The target is an antitoxin from unclassified Candidatus Altiarchaeales.

Target sequence: MTTASHYVFMDLEEMIKNGKYSKLHEISEKYSDRYNEDNELQTICDKIINSLATENQQELENIKKDLQQLINTRKMQTGGGSRLWFEDRR

Starting minibinder: SEAEEEIEEIADELLMYALMYVLINLAKKKLKKMLKKLRAAGKPDGKVDETIKKLRKAGVNMKKERDETAKQIKELEKELEAALKKLKNN

Co-folded model of the target and the binder:
């Protein structure tokens, strides 16, 4: 059940927590080989490709909403919301 | 507090932009593999190449939106820290 999307979220959350936004490309490259193992990531990537190939702006906005829902779902699984800013940054 | 909620919402937006950037890069890799297959088979590749160019533009835009959102968070962090310091001193 743990998938590449889970690890992508973990690395992105750590990047944001530490303010190290330069790591974004590195994180993107780290998971490129695991893309085929994650149906959720493949589905979203296919939606992005289709929305851009057909110039469908509404579909692109819907993808952003889907990602926001995924973030919200992950926060509920980790105990009632991410506190990326309010947890101690020690 | 309302300031803490605003920071959390902007941090979620930042995470969404970062995730979009990762997904756009994965989608580009998928299409580049498809492009290689089409060229090896001597098949038309113009639509795939055009879509890759659109993904490149989308990636640049997501990086710009991420950077702007990160600036907003840093500014709000300064405001929150100052406000909390005043409460602690009083």
């Amino acid at each position: 059940m743990t998938t590449a999307s889970h690890y992508v979220f973990m690395d992105l959350e750590e990047m944001i927590k530490n303010g190290k936004y330069s790591k974004l490309h590195e994180i993107s490259e780290k998971y490129s080989d695991r893309y085929n193992e994650d149906n959720e990531l493949q589905t979203i990537c296919d939606k992005i490709i289709n929305s851009l190939a057909t110039e469908n702006q509404q579909e692109l906005e819907n993808i952003k909403k889907d990602l926001q829902q995924l973030i919200n779902t992950r926060k509920m699984q980790t105990g009632g919301g991410s506190r990326l800013w309010f947890e101690d940054r020690r | 507090s309302e300031a803490e909620e605003e920071i959390e919402e902007i941090a979620d937006e930042l995470l969404m932009y970062a995730l979009m950037y990762v997904l756009i890069n994965l989608a580009k890799k998928k299409l580049k593999k498809m492009l290689k297959k089409l060229r090896a088979a001597g098949k038309p590749d113009g639509k795939v190449d055009e879509t890759i160019k659109k993904l490149r533009k989308a990636g640049v835009n997501m990086k710009k939106e991420r950077d702007e959102t990160a600036k907003q968070i840093k500014e709000l962090e300064k405001e929150l820290e100052a406000a909390l310091k005043k409460l602690k001193n009083n």

Every structure here is modeled, and each verdict on binding is a prediction drawn from that model, not a measurement.

## Mutant 1

What do M20F, in the binder's first helix, and E77R, in its second, do?

Predicted binding is about the same, so the starting design remains the parent. F20 keeps methionine's contacts with target I48 and L67 and adds I63. R77 loses the packing on target W85 and the salt bridge to R89. A gain and a loss may cancel.

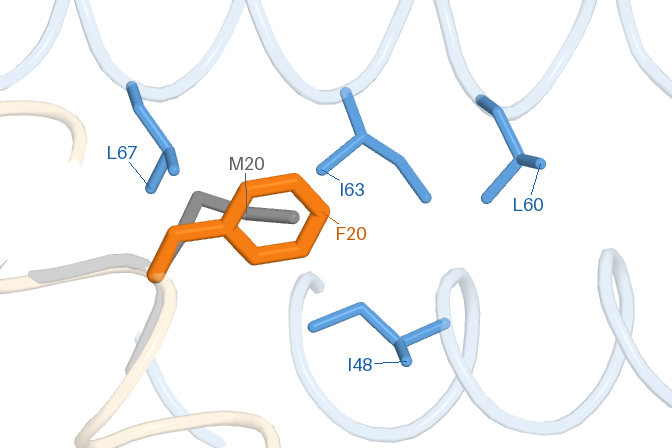
M20F beside target I48, I63 and L67, with the old side chain gray, the new one orange and target residues blue. These views use one predicted model apiece and draw its polar contacts as dashes; the description keeps to bonds found in a majority of the models.

## Mutant 2

How does M16F, in helix 1, fare?

It leaves predicted binding essentially unchanged and is dropped. The ring keeps methionine's contact with target K64 and reaches L67 and I71, while binder T51 leaves target A53. Touching more residues need not help.

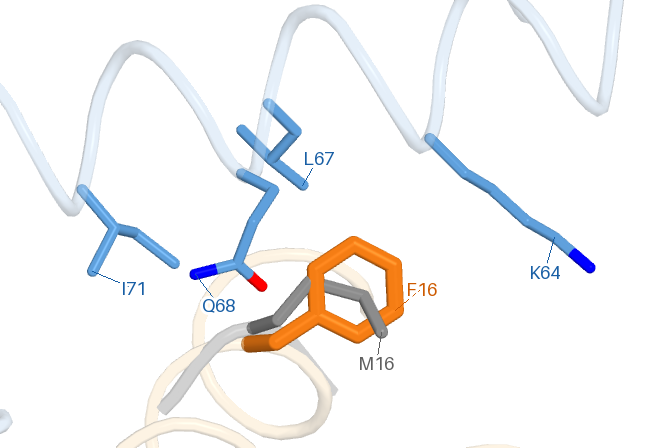
M16F beside target K64, L67 and I71.

## Mutant 3

What happens with E8V and L15Y in helix 1?

Predicted binding is weaker, and the parent stays. The mutant cannot be placed reliably on the target. E8 only grazes the target in the parent, whereas L15 nestles among target F9, L12, E13, I16 and I71. A bulkier, more polar tyrosine may fit poorly there, though neither change is tested alone.

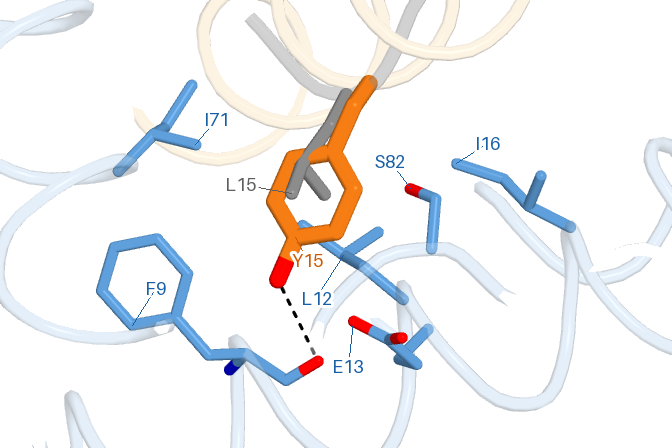
L15Y with target F9, L12, I16 and I71.

## Mutant 4

Does Y21L, in helix 1, make a difference?

Yes, predicted binding is stronger, and this becomes the parent. Both side chains rest on target L24, and binder M20 now reaches target L60. A compact, nonpolar leucine may let the helix settle better.

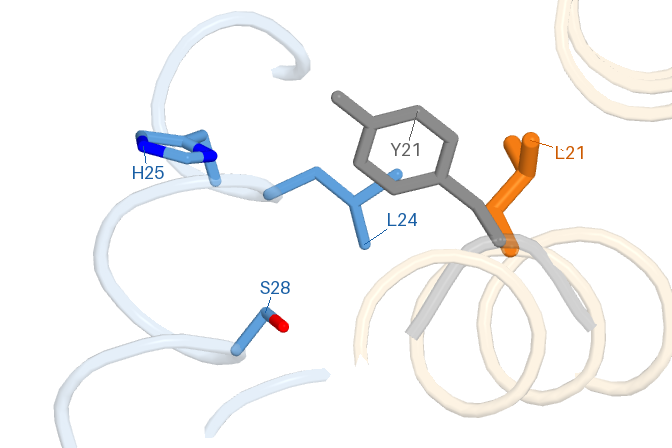
Y21L near target L24, H25 and S28.

## Mutant 5

What comes of pairing A11E in helix 1 with A70I in helix 2?

The pair gives stronger predicted binding and is carried forward. Where alanine has no stable contact, E11 lies against target I16 and forms a salt bridge with R83. I70 offers target Y21 a larger hydrophobic surface than alanine does, and binder K74 joins it there. Either change could be responsible.

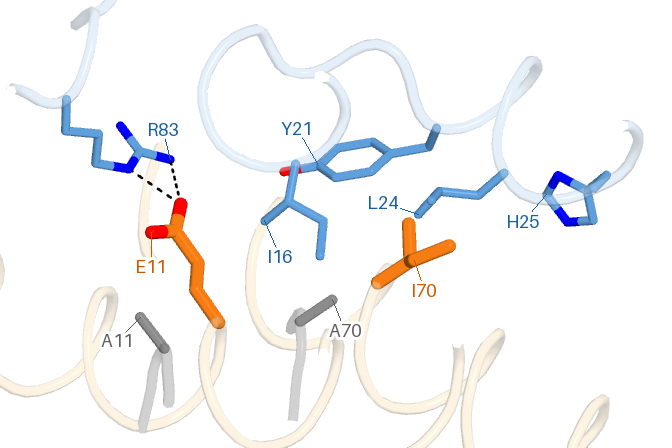
A11E and A70I with target I16, Y21 and R83.

## Mutant 6

And E4N in helix 1 with T51N in helix 2?

Predicted binding weakens, so neither is kept. N4 loses glutamate's contact with target W85, while N51 still meets target A53. Binder L23 also leaves target C45. These losses may outweigh the packing gained elsewhere.

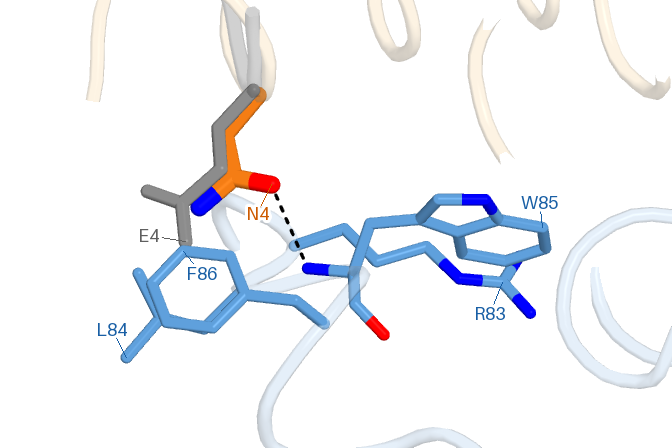
E4N near target W85 and F86.

## Mutant 7

How do D12N in helix 1 and I70F in helix 2 compare with the parent?

Predicted binding is far weaker, and both are discarded. Neutral N12 hydrogen-bonds to target N72 and K75 but gives up the K75 salt bridge. F70 stays on target Y21, while binder K74 loses that contact. The missing charge is a plausible cause, as is the larger ring.

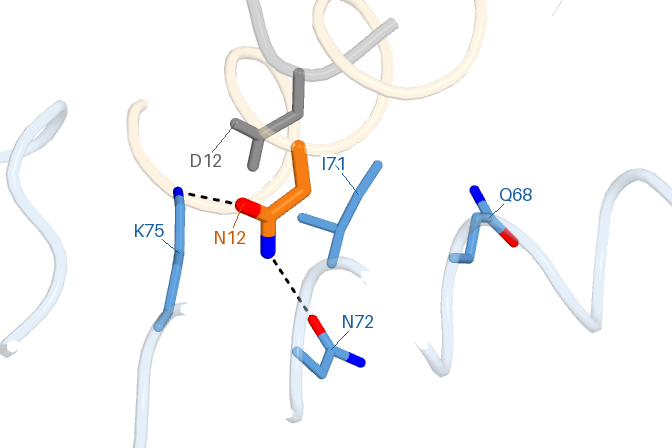
D12N facing target N72 and K75.

## Mutant 8

What is the effect of L26F and K30E, late in helix 1?

Predicted binding holds level, and the parent stands. Beyond leucine's contact with target C45, F26 reaches target S28, Y31, S32, Y35 and L41. E30 touches target Y35 but forfeits lysine's hydrogen bond to Q42 and salt bridge to D46, which may offset the added packing.

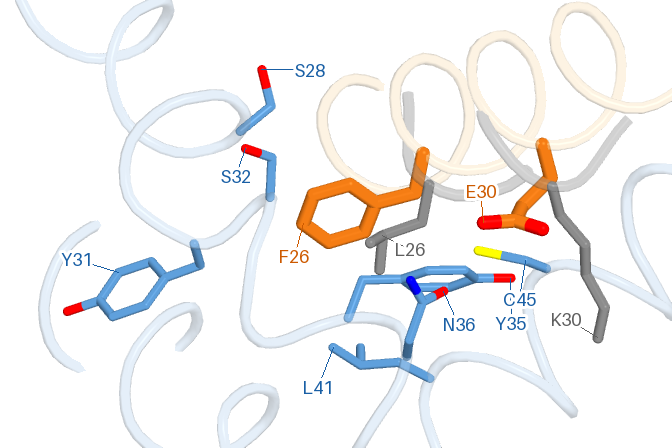
L26F and K30E among target Y31, Y35, L41 and C45.

## Mutant 9

What if helix 1 takes A18M and M20Y?

Stronger predicted binding makes this the new parent. A18 touches only target L12, whereas M18 also reaches target M15, I16, Y21 and L24, apparently filling spare hydrophobic space. Y20 retains target I48 and L67, adds I63 and K64, and hydrogen-bonds to the L60 backbone. The two contributions cannot be separated.

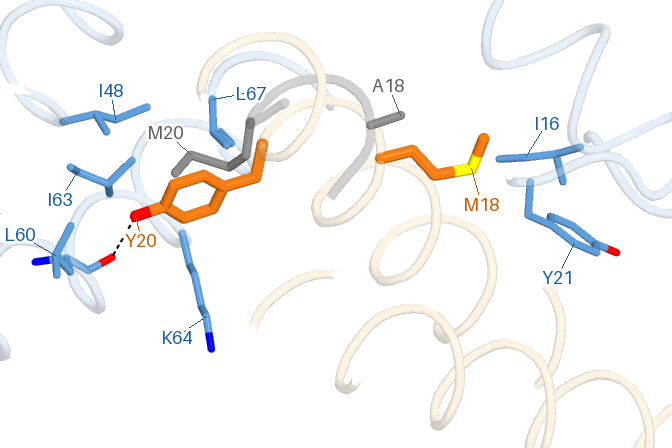
A18M and M20Y with target I16, Y21, I48, L60 and L67.

## Mutant 10

Where do E8D and L14F, both in helix 1, lead?

They lead to weaker predicted binding and are set aside. D8 preserves the salt bridge to target R83, and F14 adds target W85 to I16 and Y21. However, binder L15 and M18 both lose target I16, and M18 loses target Y21, suggesting that the ring crowds its neighbors.

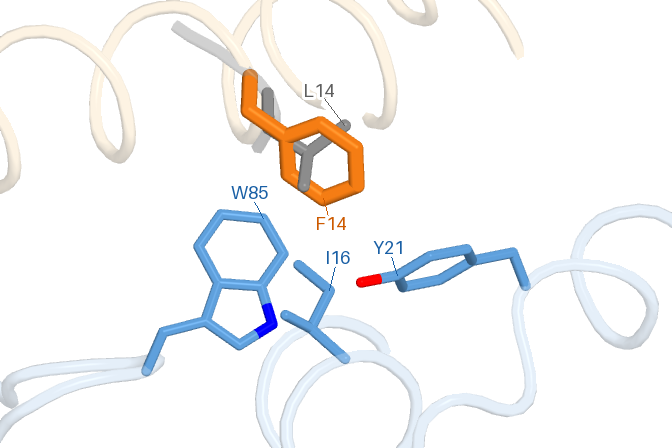
L14F against target I16, Y21 and W85.

## Mutant 11

How does helix 1 respond to V22Q and L23Y?

Predicted binding is much weaker, so the parent remains. Q22 hydrogen-bonds to the backbone of target S28 but loses valine's packing on L24 and I27. Y23 adds target I48 and L67, yet the binder shifts and its Y20 loses target L60 and I63. Added polarity and bulk probably suit this hydrophobic stretch poorly.

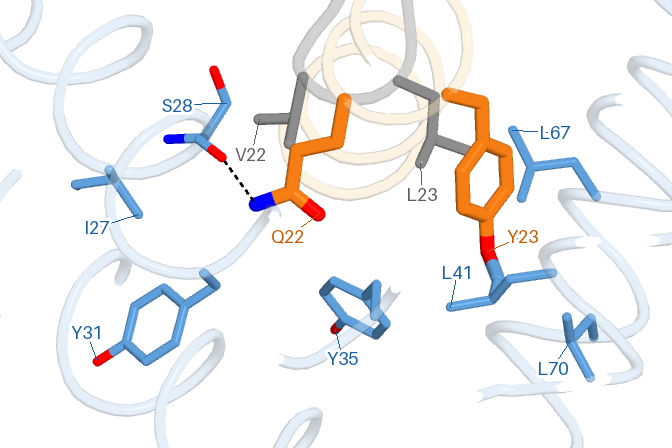
V22Q and L23Y with target I27, S28, L41 and L67.

## Mutant 12

Do M62Q and R66V in helix 2 matter?

Predicted binding scarcely moves, and neither is adopted. Q62 loses only a glancing contact with target K64. V66 gives up arginine's packing and backbone hydrogen bond at target Y21 and just brushes L24, so those arginine contacts appear dispensable.

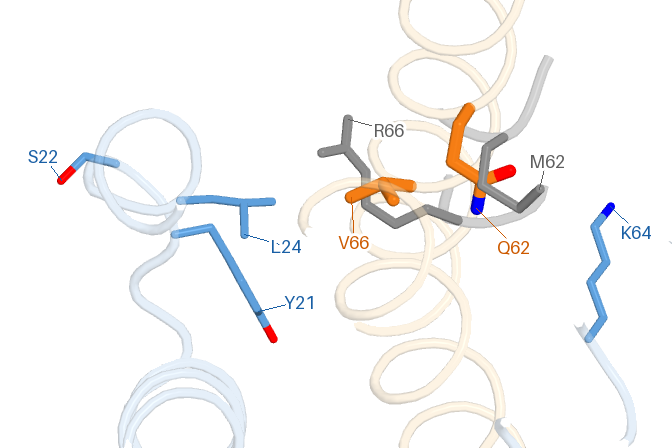
M62Q and R66V near target Y21, L24 and K64.

## Mutant 13

What do M16F and L26F do together in helix 1?

Predicted binding is weaker, and the pair is dropped. F16 trades target Q68 for I71, while F26 trades target S32 for Y31 and C45. Binder Y20 loses target L60, I63 and K64. Each ring appears earlier in a neutral mutant, so the cost may come from combining them or from the bulkier parent.

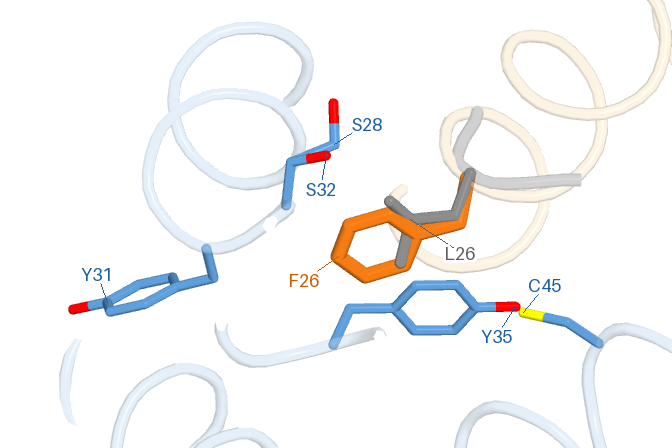
L26F among target S28, Y31, Y35 and C45.

## Mutant 14

What about E8D in helix 1 with A58K in helix 2?

With predicted binding about equal, the parent is retained. D8 now touches target S82 instead of pairing with R83, and K58 only skims target L52, where alanine packs. Tolerance of D8 here points toward L14F as the problem in mutant 10.

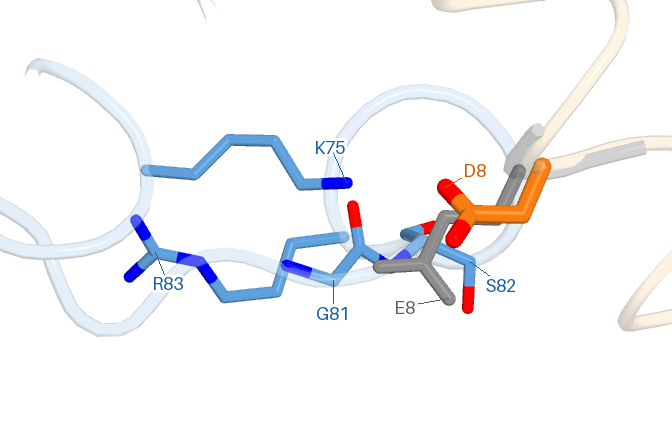
E8D near target S82 and R83.

## Mutant 15

Does E50W, in helix 2, alter the picture?

No, predicted binding is similar, and E50 stays. Tryptophan removes a negative charge near target E55 and lies against A53 and E55, but binder K54 loses its salt bridge to that glutamate, perhaps canceling any benefit.

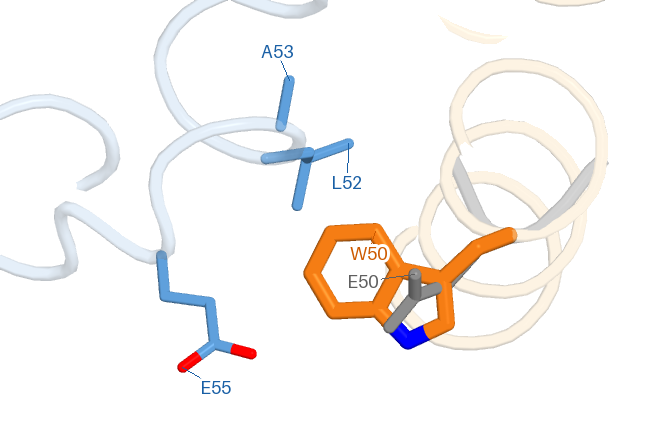
E50W beside target A53 and E55.

## Mutant 16

What does R66Y do in helix 2?

It makes predicted binding far weaker and is rejected. Y66 still touches target Y21, without the backbone hydrogen bond. Valine loses that bond harmlessly in mutant 12, so the likelier cause is the ring's intrusion: binder L14 and M18 both lose contact with target Y21.

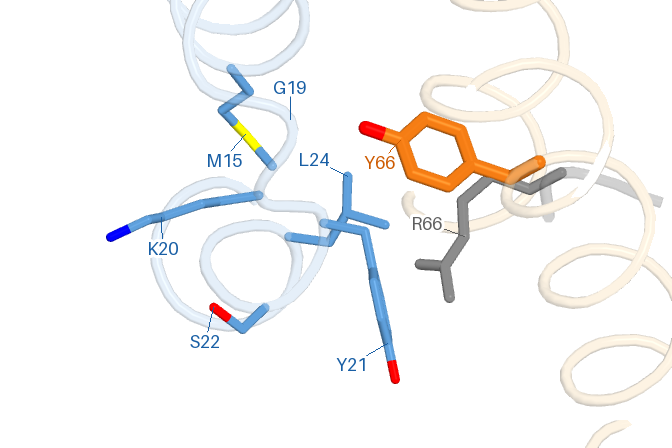
R66Y beside target Y21 and L24.

## Mutant 17

How does L84R, near the end of helix 2, turn out?

Predicted binding is stronger, and the change is kept. Leucine has no stable target contact, whereas the longer arginine donates a hydrogen bond to the backbone of target I16, possibly anchoring this end. Binder K30 also gains a hydrogen bond to target Q42, though binder Y20 loses its bond to target L60.

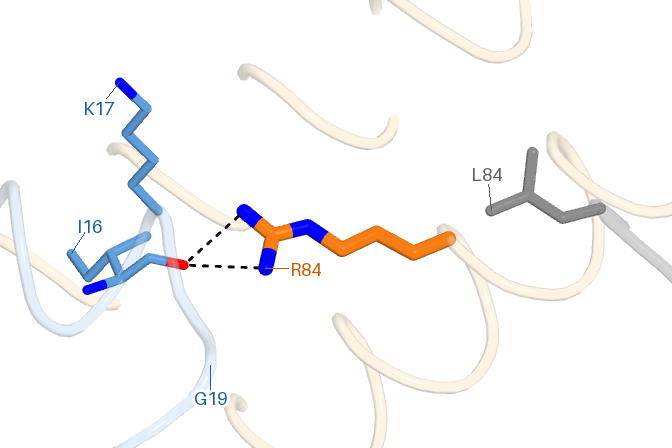
L84R near target I16, K17 and G19, with the old binder laid onto the new pose.

## The resulting design

Which design comes out best?

Mutant 17 does, with far stronger predicted binding than the start and a confidently modeled interface. It carries A11E, A18M, M20Y, Y21L, A70I and L84R.

Final sequence: SEAEEEIEEIEDELLMYMLYLVLINLAKKKLKKMLKKLRAAGKPDGKVDETIKKLRKAGVNMKKERDETIKQIKELEKELEAARKKLKNN

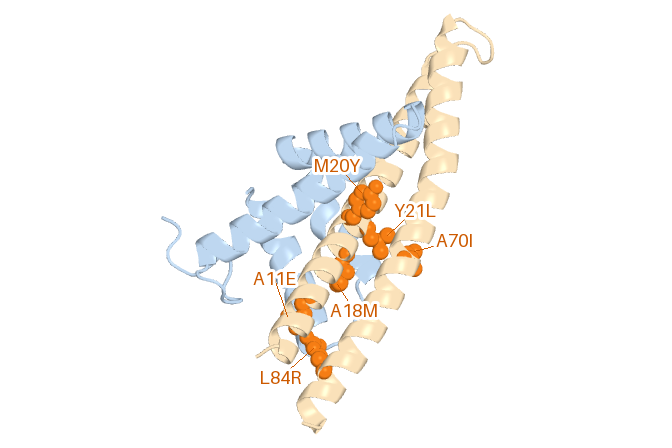
The final complex, with the target pale blue, the binder pale orange and side chains that differ from the start as orange spheres.

What does this target want from a binder?

The predictions favor a closely fitted hydrophobic face on helix 1. Binder L14, L15, M18 and L19 cover the patch around target L12 and I16, while M16, Y20 and L23 gather around target L67. Compact aliphatic residues suit binder positions 21 and 22. Complementary charges border this face, with binder E8 and D12 meeting target K75, binder K29 meeting target E29, and binder K30 meeting target D46.

On helix 2, the predictions favor arginine at 84. This helix ends up with different partners than at the start, with binder A58, N61 and M62 on target L52, so its individual contacts are a less certain guide.

The models argue against tyrosine at binder position 66. Less firmly, because the changes come in pairs, they disfavor aromatic rings at 14, 15 or 23, phenylalanine at both 16 and 26, glutamine at 22, asparagine at 4 and 51, and loss of the charge at 12 alongside phenylalanine at 70. Extra bulk seems to help where it fills space without displacing neighbors.